# Nanobody design review: ribosomal protein uL29

The target was large ribosomal subunit protein uL29 from Saprospira.

Target sequence: MDKIKATSMTDEQLREALEQAETALHEMVYQHNVSALARPSDLKLARKNIARIKTELRARELKQLEEAGDLKRDRIRARRKKK

Starting nanobody (numbered sequentially, not by an antibody scheme): QVQLVESGGGPVEAGGSLRLSCAASGRTFFIYAMAWFRQAPGKEREFLSVLKKVRGRISIADSVKGRFTMSRDPAKITVYLQMNGLKPEDTAVYYCAATRSLEARGLRPPEDYADWGQGTQVTVSS

In silico complex, binder last:
């Protein structure tokens, strides 16, 4: 399993990749418990890729919220009085 | 590692049908998509069809659409290529391939696929 470059993917690709990675992790955990096919490093890489996808999706969501929040703060600052 | 084994090839009359199988074994939890390709003598590898594991979405090349159908075993890790209306120009080695890349987009170039079977020969006689 390769390290994912989530920043180069669309939101749709990231959501699909997240489903794939979570399904793979569930299969690895099952196979780890019943056989030696999945290694600890495979599990670790899968968990890291899931985290990378979730972080990128959240970062895109926060960026949109920050833009909205910046507009609100700009309106408040424009009305703020100095005492 | 993942191992892919194709079967079901062989000689067939023009107009006939064949069903190819590809069984995956080993560390199959890394497989995100499986595809069929073929290669005729002296030609480049040609994309035929791909199935994505999680959503089960199938894409098939226009050149074989309506004649070839891809499917999977509900128990997973085995895919099929049903070939109907076979023509002499379908004569080729047929390959199964699998990708482990979460970043793959079109899944049509052979470069998107990390694991390949040995291939199975299909020979269509007039």
């Amino acid at each position: 399993m390769d390290k994912i470059k989530a920043t180069s993917m669309t939101d749709e690709q990231l959501r699909e990749a997240l489903e794939q990675a979570e399904t793979a992790l569930h299969e690895m955990v099952y196979q780890h418990n019943v056989s030696a096919l999945a290694r600890p490093s495979d599990l670790k890489l899968a968990r890291k890729n899931i985290a990378r996808i979730k972080t990128e999706l959240r970062a895109r969501e926060l960026k949109q919220l920050e833009e909205a929040g910046d507009l609100k703060r700009d309106r408040i600052r424009a009305r703020r009085k100095k005492k | 590692q993942v191992q892919l084994v194709e079967s079901g090839g062989g000689p067939v009359e023009a107009g006939g049908s064949l069903r190819l199988s590809c069984a995956a074994s080993g560390r199959t939890f890394f497989i995100y998509a499986m595809a069929w390709f073929r290669q005729a003598p002296g030609k480049e590898r040609e994309f035929l069809s791909v199935l994505k594991k999680v959503r089960g979405r199938i894409s098939i090349a226009d050149s074989v659409k309506g004649r070839f159908t891809m499917s999977r075993d509900p128990a997973k890790i085995t895919v099929y290529l049903q070939m109907n209306g076979l023509k002499p120009e379908d004569t080729a080695v047929y390959y199964c391939a699998a990708t482990r890349s979460l970043e793959a987009r079109g899944l049509r170039p052979p470069e998107d696929y990390a694991d390949w079977g040995q291939g199975t020969q299909v020979t269509v006689s007039s």

All structures and binding changes described here were computed predictions, not measurements.

1. The first mutant made G26->I + F30->A + Y32->T + L102->F in the starting nanobody. G26 had grazed target L37, F30 had rested on target M1, M28 and D42, Y32 on target Q20, and L102 on target I4 and A17. Predicted binding was lower. The mutant had no reliable pose, though removing two aromatic rings from CDR1 plausibly cost packing. The parent sequence, meaning the best design so far, changed only when a mutant improved on it, so these swaps were dropped.

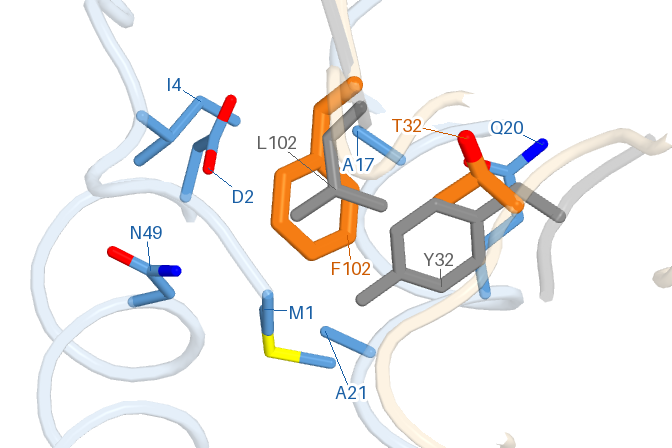
L102->F and Y32->T near target I4, A17 and Q20, with old side chains in gray, new ones in orange and target residues in blue. In every panel, a dashed line is a polar contact in that particular model; the text follows the consensus of the predictions, so the two can differ.

2. R27->H + L102->R replaced a CDR1 arginine, salt-bridged to target D42 beside the like-charged R39, and the CDR3 leucine on target I4 and A17. The modelled interaction suffered badly, and the binder could not be placed with confidence. A lost salt bridge and a charge introduced into a nonpolar patch were both possible causes.

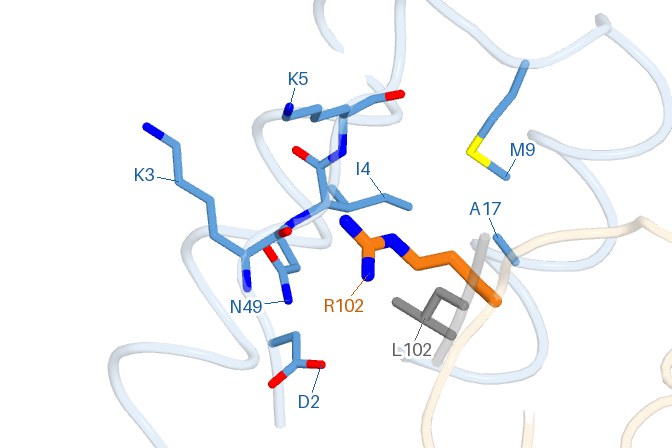
L102->R, overlaid on the parent's pose, near target I4, M9 and A17.

3. F29->S + L102->W changed a ring lying against target M28, Q31, L37 and A38, and the leucine on target I4 and A17. Placed in the parent sequence, the pair left predicted binding about where it was and was not kept. S29 touched target A24 and M28 and hydrogen-bonded to E27, while W102 covered target I4, A17, Q20 and A21. Broader packing by tryptophan may have offset the loss of the phenyl ring.

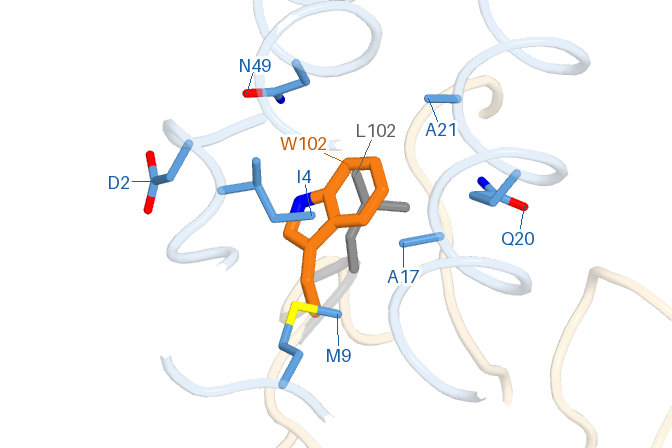
L102->W among target I4, A17, Q20 and A21.

4. R27->L + F30->I + L102->F + R105->I altered the salt bridge to target D42, the packing around target M1 and I4, and an arginine that reached target Q13 and the S8 backbone. For this combination, computed binding was lower. No dependable pose emerged, but the aliphatic replacements could not have supplied the polar side-chain bonds of either arginine.

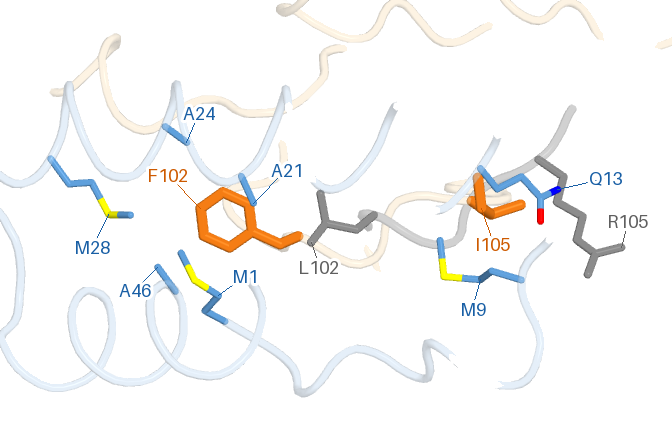
L102->F and R105->I with target M9, Q13 and A21.

5. R27->V + T28->N + F30->Q + L102->P changed three neighbouring CDR1 residues and the leucine on target I4 and A17. R27 and F30 had both met target D42, while T28 had only brushed target Q31. The predicted interaction suffered, and the binding geometry was uncertain. Proline may have distorted CDR3, although the CDR1 swaps could equally have been responsible.

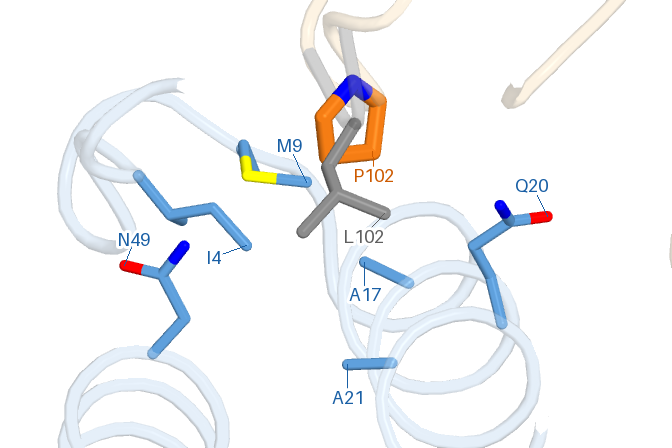
L102->P near target I4, A17 and Q20.

6. R27->D + T28->S + I31->L + L102->W reversed the charge facing target D42, changed two residues that skimmed target Q31 and Q20, and enlarged the side chain on target I4 and A17. In the parent sequence, these swaps shifted predicted binding unfavorably, with no trustworthy pose. Since W102 had been tolerated in mutant 3, repulsion between binder D27 and target D42 was a reasonable suspect.

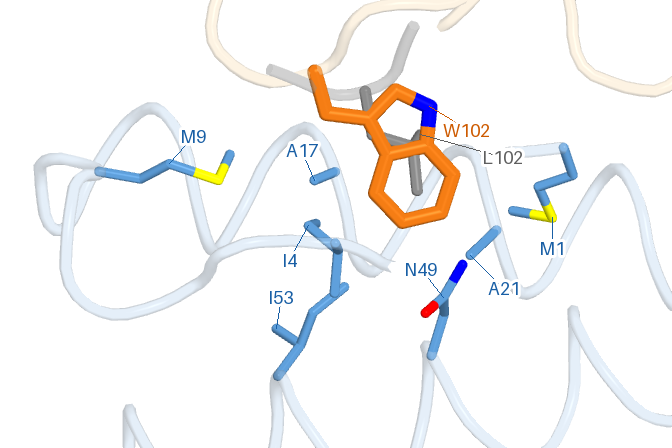
L102->W with target I4, M9, A17 and N49.

7. F30->Y + R57->I added a hydroxyl to the ring on target M1, M28 and D42, and replaced a CDR2 arginine that had no lasting target contact. Predicted binding was higher, and this mutant became the parent sequence. Y30 kept the packing and added a hydrogen bond to target D42, while I57 found no steady partner. Binder F29, Y32 and E103 gained contacts with target E27, E16 and M9, respectively. The new hydrogen bond was a likely contributor, though neither swap was tested alone.

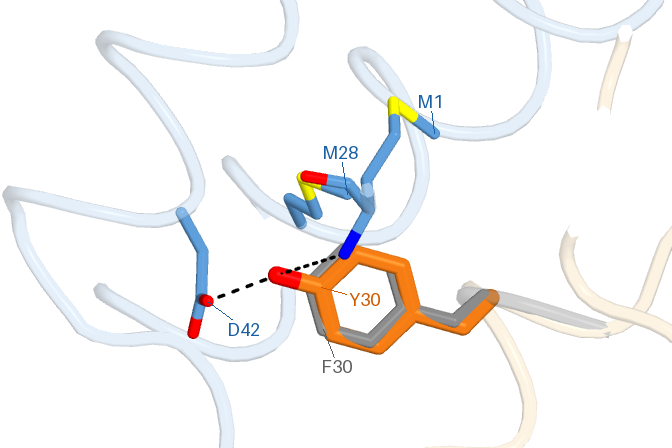
F30->Y beside target M1, M28 and D42.

8. K52->N + R55->K changed two CDR2 residues facing an acidic stretch of helix. K52 had formed a salt bridge with target E16, and R55 with target E12 and E19. The modelled interaction suffered. N52 hydrogen-bonded to target E16, K55 merely lay against it, and L102 lost touch with target Q20. Losing the salt bridges probably mattered, as lysine kept the charge of R55 without reproducing its pairing.

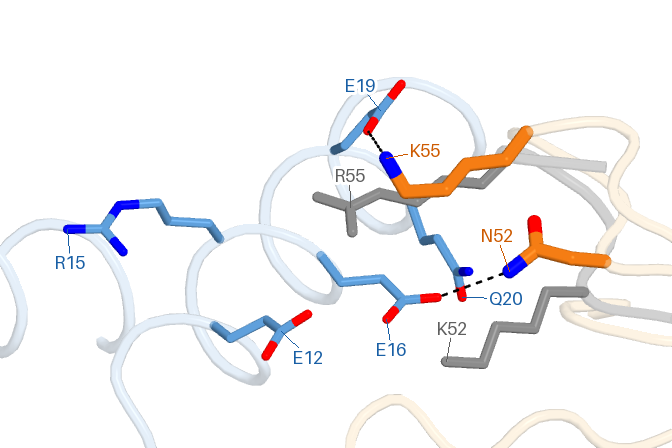
K52->N and R55->K facing target E12, E16 and E19.

9. F29->Y + Y32->G + V54->L + R55->T spanned two loops. F29 had sat in the patch around target M28 and A38, Y32 on target E16 and Q20, V54 on target E19, Q20 and T23, and R55 had paired with target E12 and E19. The swaps shifted the parent's predicted binding sharply downward and left no credible pose. Removing both the Y32 ring and the R55 charge may have loosened the hold on the helix.

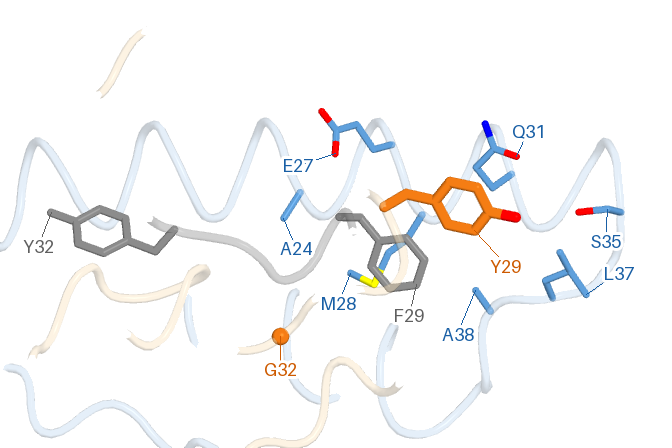
F29->Y and Y32->G with target A24, E27, M28 and A38.

10. R27->G + V54->R + R55->K + R105->D replaced the arginine at target L37, R39 and D42, the valine on target E19, Q20 and T23, the arginine bridging target E12 and E19, and the arginine on target Q13. Computed binding was far lower, and the placement was unreliable. Likely costs included lost salt bridges and an aspartate introduced near an already acidic helix.

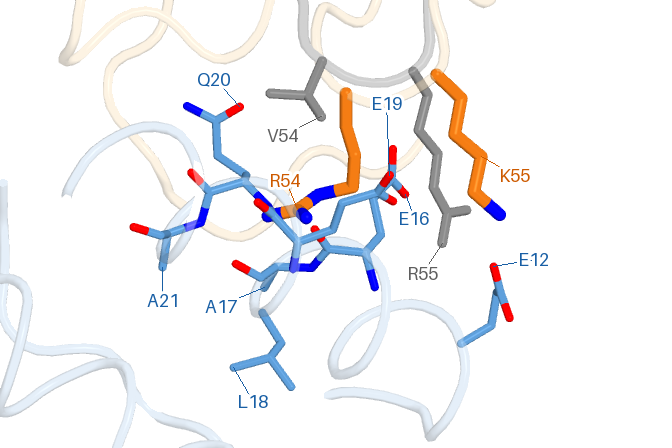
V54->R and R55->K, overlaid on the parent's pose, near target E12, E16, E19 and Q20.

11. F29->H + V54->H + R55->Y + L102->K touched all three loops. F29 had packed around target M28, V54 and R55 had shared target E19, and L102 had lain on target I4 and Q20. The predicted interaction suffered severely. New contacts could not be read with confidence, but making three hydrophobic side chains more polar while removing the R55 charge probably suited this surface poorly.

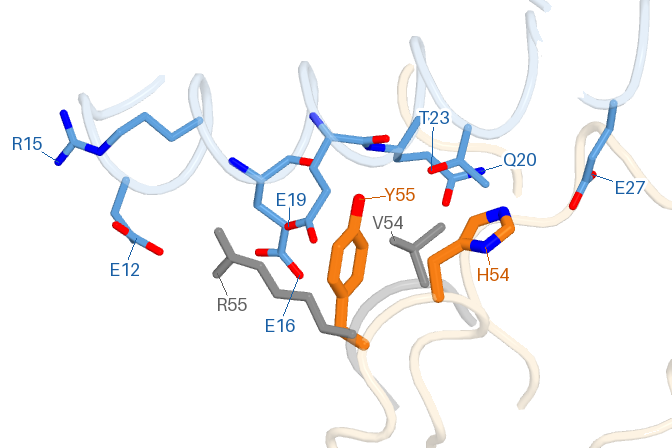
V54->H and R55->Y, overlaid on the parent's pose, beside target E12, E19 and T23.

12. F29->Y + Y30->L + Y32->F + G106->N changed all three CDR1 aromatics. F29 had covered target E27, M28, Q31, L37 and A38, Y30 had hydrogen-bonded to target D42 and Y32 to target E16, and G106 had no stable partner. The set shifted predicted binding favorably and became the new parent sequence. Y29 took over the hydrogen bond to target D42, added another to the R39 backbone, and stayed against M28 and A38. L30 rested on target M1, F32 lay on target Q20 and A24, and N106 remained unengaged. L102 gained target A17, A21 and N49, although R27 lost its salt bridge. Since Y29 had also appeared in mutant 9, any benefit from it seemed to depend on the accompanying residues.

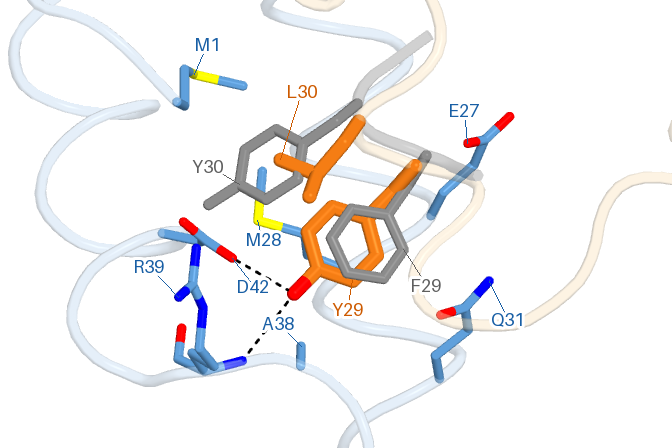
F29->Y and Y30->L near target M1, M28, R39 and D42.

13. L30->G + R55->S + E103->L + R105->L replaced the leucine on target M1, the arginine paired with target E19, a glutamate hydrogen-bonded to the target K5 backbone, and the arginine on target Q13. Predicted binding was much lower. G30 made backbone hydrogen bonds to target Q20 and E27, S55 had no steady contact, L103 kept only target I4, and L105 scarcely reached target Q13. Binder F32 and L102 also lost some packing. CDR1 appeared to have moved, and its new bonds apparently did not offset the lost polar anchors.

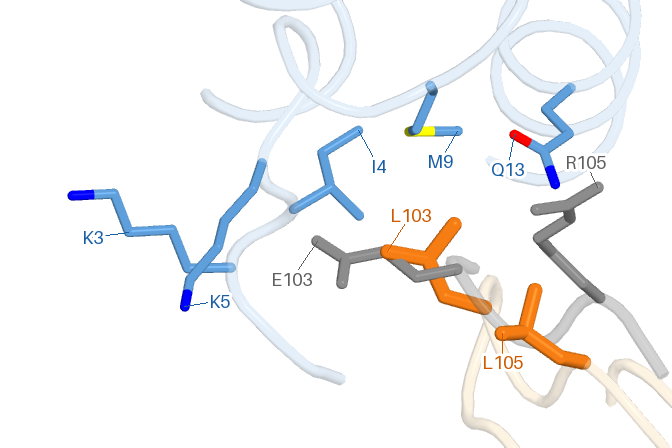
E103->L and R105->L beside target I4, K5 and Q13.

14. G26->D + K52->N changed a glycine with no persistent contact and the lysine salt-bridged to target E16. The modelled interaction suffered greatly, and no convincing pose was found. The drop exceeded that of mutant 8, which also carried N52, so aspartate may have added a penalty through its charge or reduced flexibility. The two mutants had different parents, however.

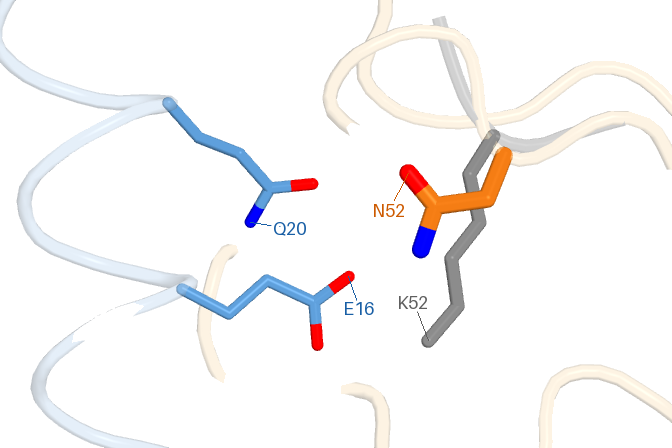
K52->N, overlaid on the parent's pose, near target E16 and Q20.

15. Y29->F + E103->L removed the hydroxyl bonded to target D42 and the R39 backbone, and the carboxylate bonded to the target K5 backbone. Placed in the parent sequence, the pair moved predicted binding unfavorably. F29 returned to its earlier patch around target M28, Q31 and L37, and L103 settled on target M9. Nonpolar packing seemed a poor substitute for these hydrogen bonds, though the share of each swap was unresolved.

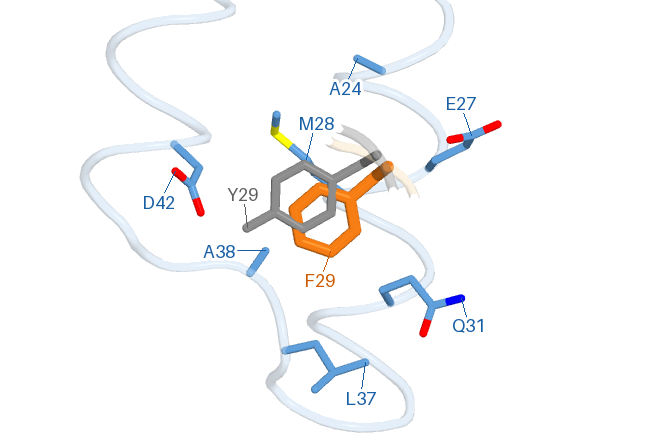
Y29->F among target M28, Q31, L37, A38 and D42.

16. R27->W + Y29->M replaced an arginine that lay along target R39 and bonded to the L37 backbone, and the tyrosine bonded to target R39 and D42. For this pair, expected binding was far lower. W27 spread over target L37, A38 and R39, and M29 over target E27, M28 and Q31. Both still packed but neither made a hydrogen bond, again suggesting that this target loop and nearby D42 needed polar partners.

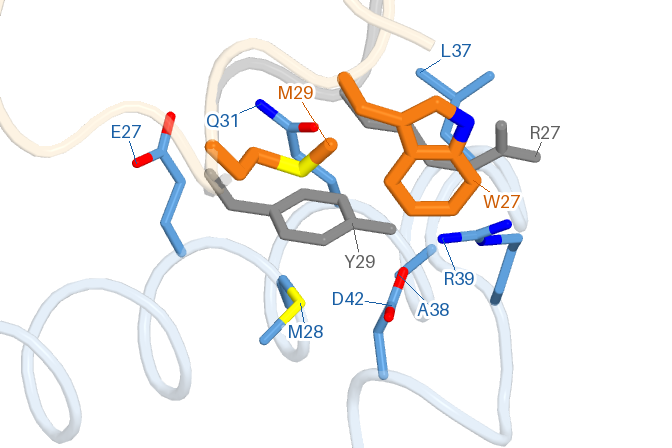
R27->W and Y29->M with target M28, L37, R39 and D42.

17. K52->N + R105->Q neutralized the lysine paired with target E16 and the arginine resting on target Q13. The predicted interaction suffered. N52 hydrogen-bonded to target E16, which also gained a salt bridge from binder R55, and Q105 stayed on target Q13. R27 lost its bond to target L37, and F32 its contact with target A24. Less positive charge opposite the acidic helix was a plausible cause.

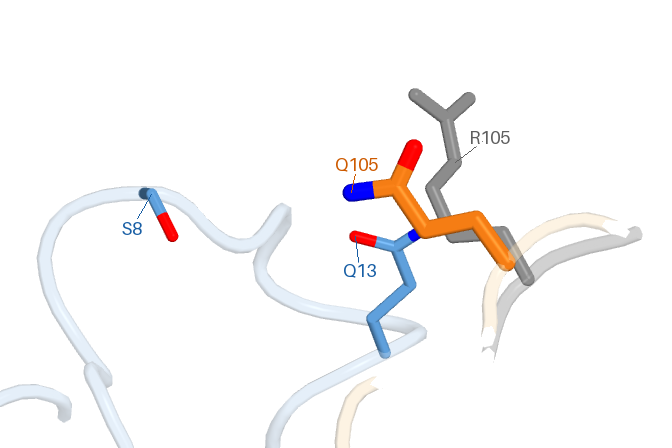
R105->Q near target S8 and Q13.

18. R55->G + R105->K removed the side chain that lay on target E16 and paired with E19, and shortened the one on target Q13. In the parent sequence, the swaps shifted computed binding downward. G55 made no lasting contact, K105 still touched target Q13, and R27 lost its bond to the target L37 backbone. Because lysine preserved both charge and contact, the missing R55 side chain was the likelier cause.

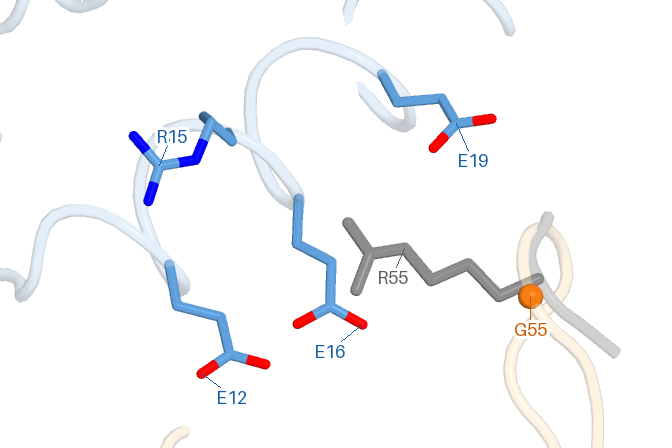
R55->G opposite target E12, E16 and E19.

19. K52->R + K53->T changed two CDR2 lysines, salt-bridged to target E16 and E27, respectively. Predicted binding was higher, and both swaps were kept. R52 maintained the packing and salt bridge with target E16, while T53 had no steady contact. Binder R27 regained its salt bridge to target D42 and gave up its bond to the L37 backbone. Arginine's broader charged group may have suited the glutamate better, but the contacts did not clearly explain the gain.

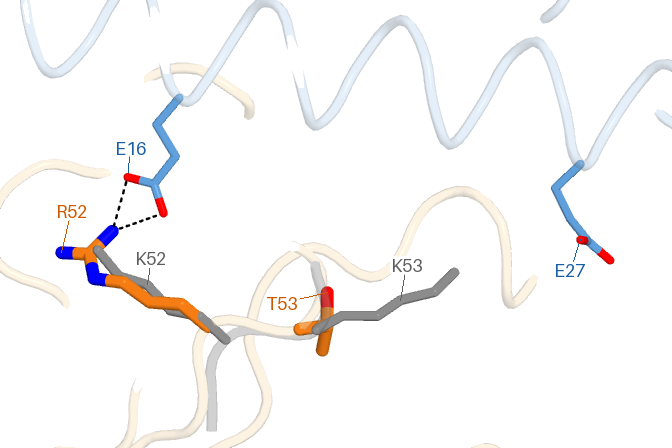
K52->R and K53->T with target E16 and E27.

Mutant 19 was the best design overall, built through mutants 7 and 12. It differed from the start by F29->Y + F30->L + Y32->F + K52->R + K53->T + R57->I + G106->N. Its predicted binding was far better than that of the starting nanobody, and its interface was modelled with moderate confidence.

Final sequence: QVQLVESGGGPVEAGGSLRLSCAASGRTYLIFAMAWFRQAPGKEREFLSVLRTVRGIISIADSVKGRFTMSRDPAKITVYLQMNGLKPEDTAVYYCAATRSLEARNLRPPEDYADWGQGTQVTVSS

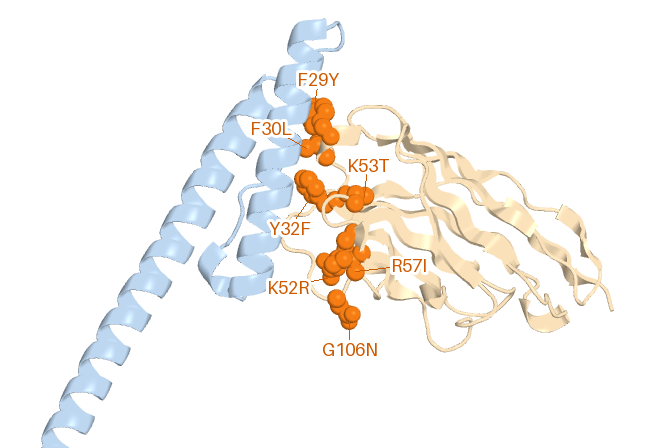
The whole final complex, with the target in pale blue, the binder in pale orange and the side chains that differ from the start as orange spheres.

The predictions favored a binder that combined nonpolar packing with specific polar bonds, although swaps always came in groups and the role of each position remained an inference. In CDR1, they favored tyrosine at 29, packed against target M28 and A38 and hydrogen-bonded to D42 and the R39 backbone. It was accompanied by arginine at 27 for target D42, leucine at 30 for target M1, and an aromatic ring at 32 over target Q20 and A24.

In CDR2, the preference was for positive charge facing target E12, E16 and E19, with arginines at 52 and 55 and a compact valine at 54. The binder K53 salt bridge appeared dispensable, and binder positions 57 and 106 made no steady contact. In CDR3, the predictions favored a hydrophobic side chain at 102 against target I4, A17 and A21, where leucine served and tryptophan was tolerated in one combination. They also favored glutamate at 103 for the target K5 backbone and arginine at 105 near target S8 and Q13.

Predicted binding fell in every mutant that replaced binder R27, V54, R55, E103 or R105, put asparagine at 52, or put a positive charge or proline at 102. More broadly, the predictions argued against reducing positive charge opposite target E12, E16 and E19, and against trading the hydrogen bonds of binder Y29 and E103 for packing alone.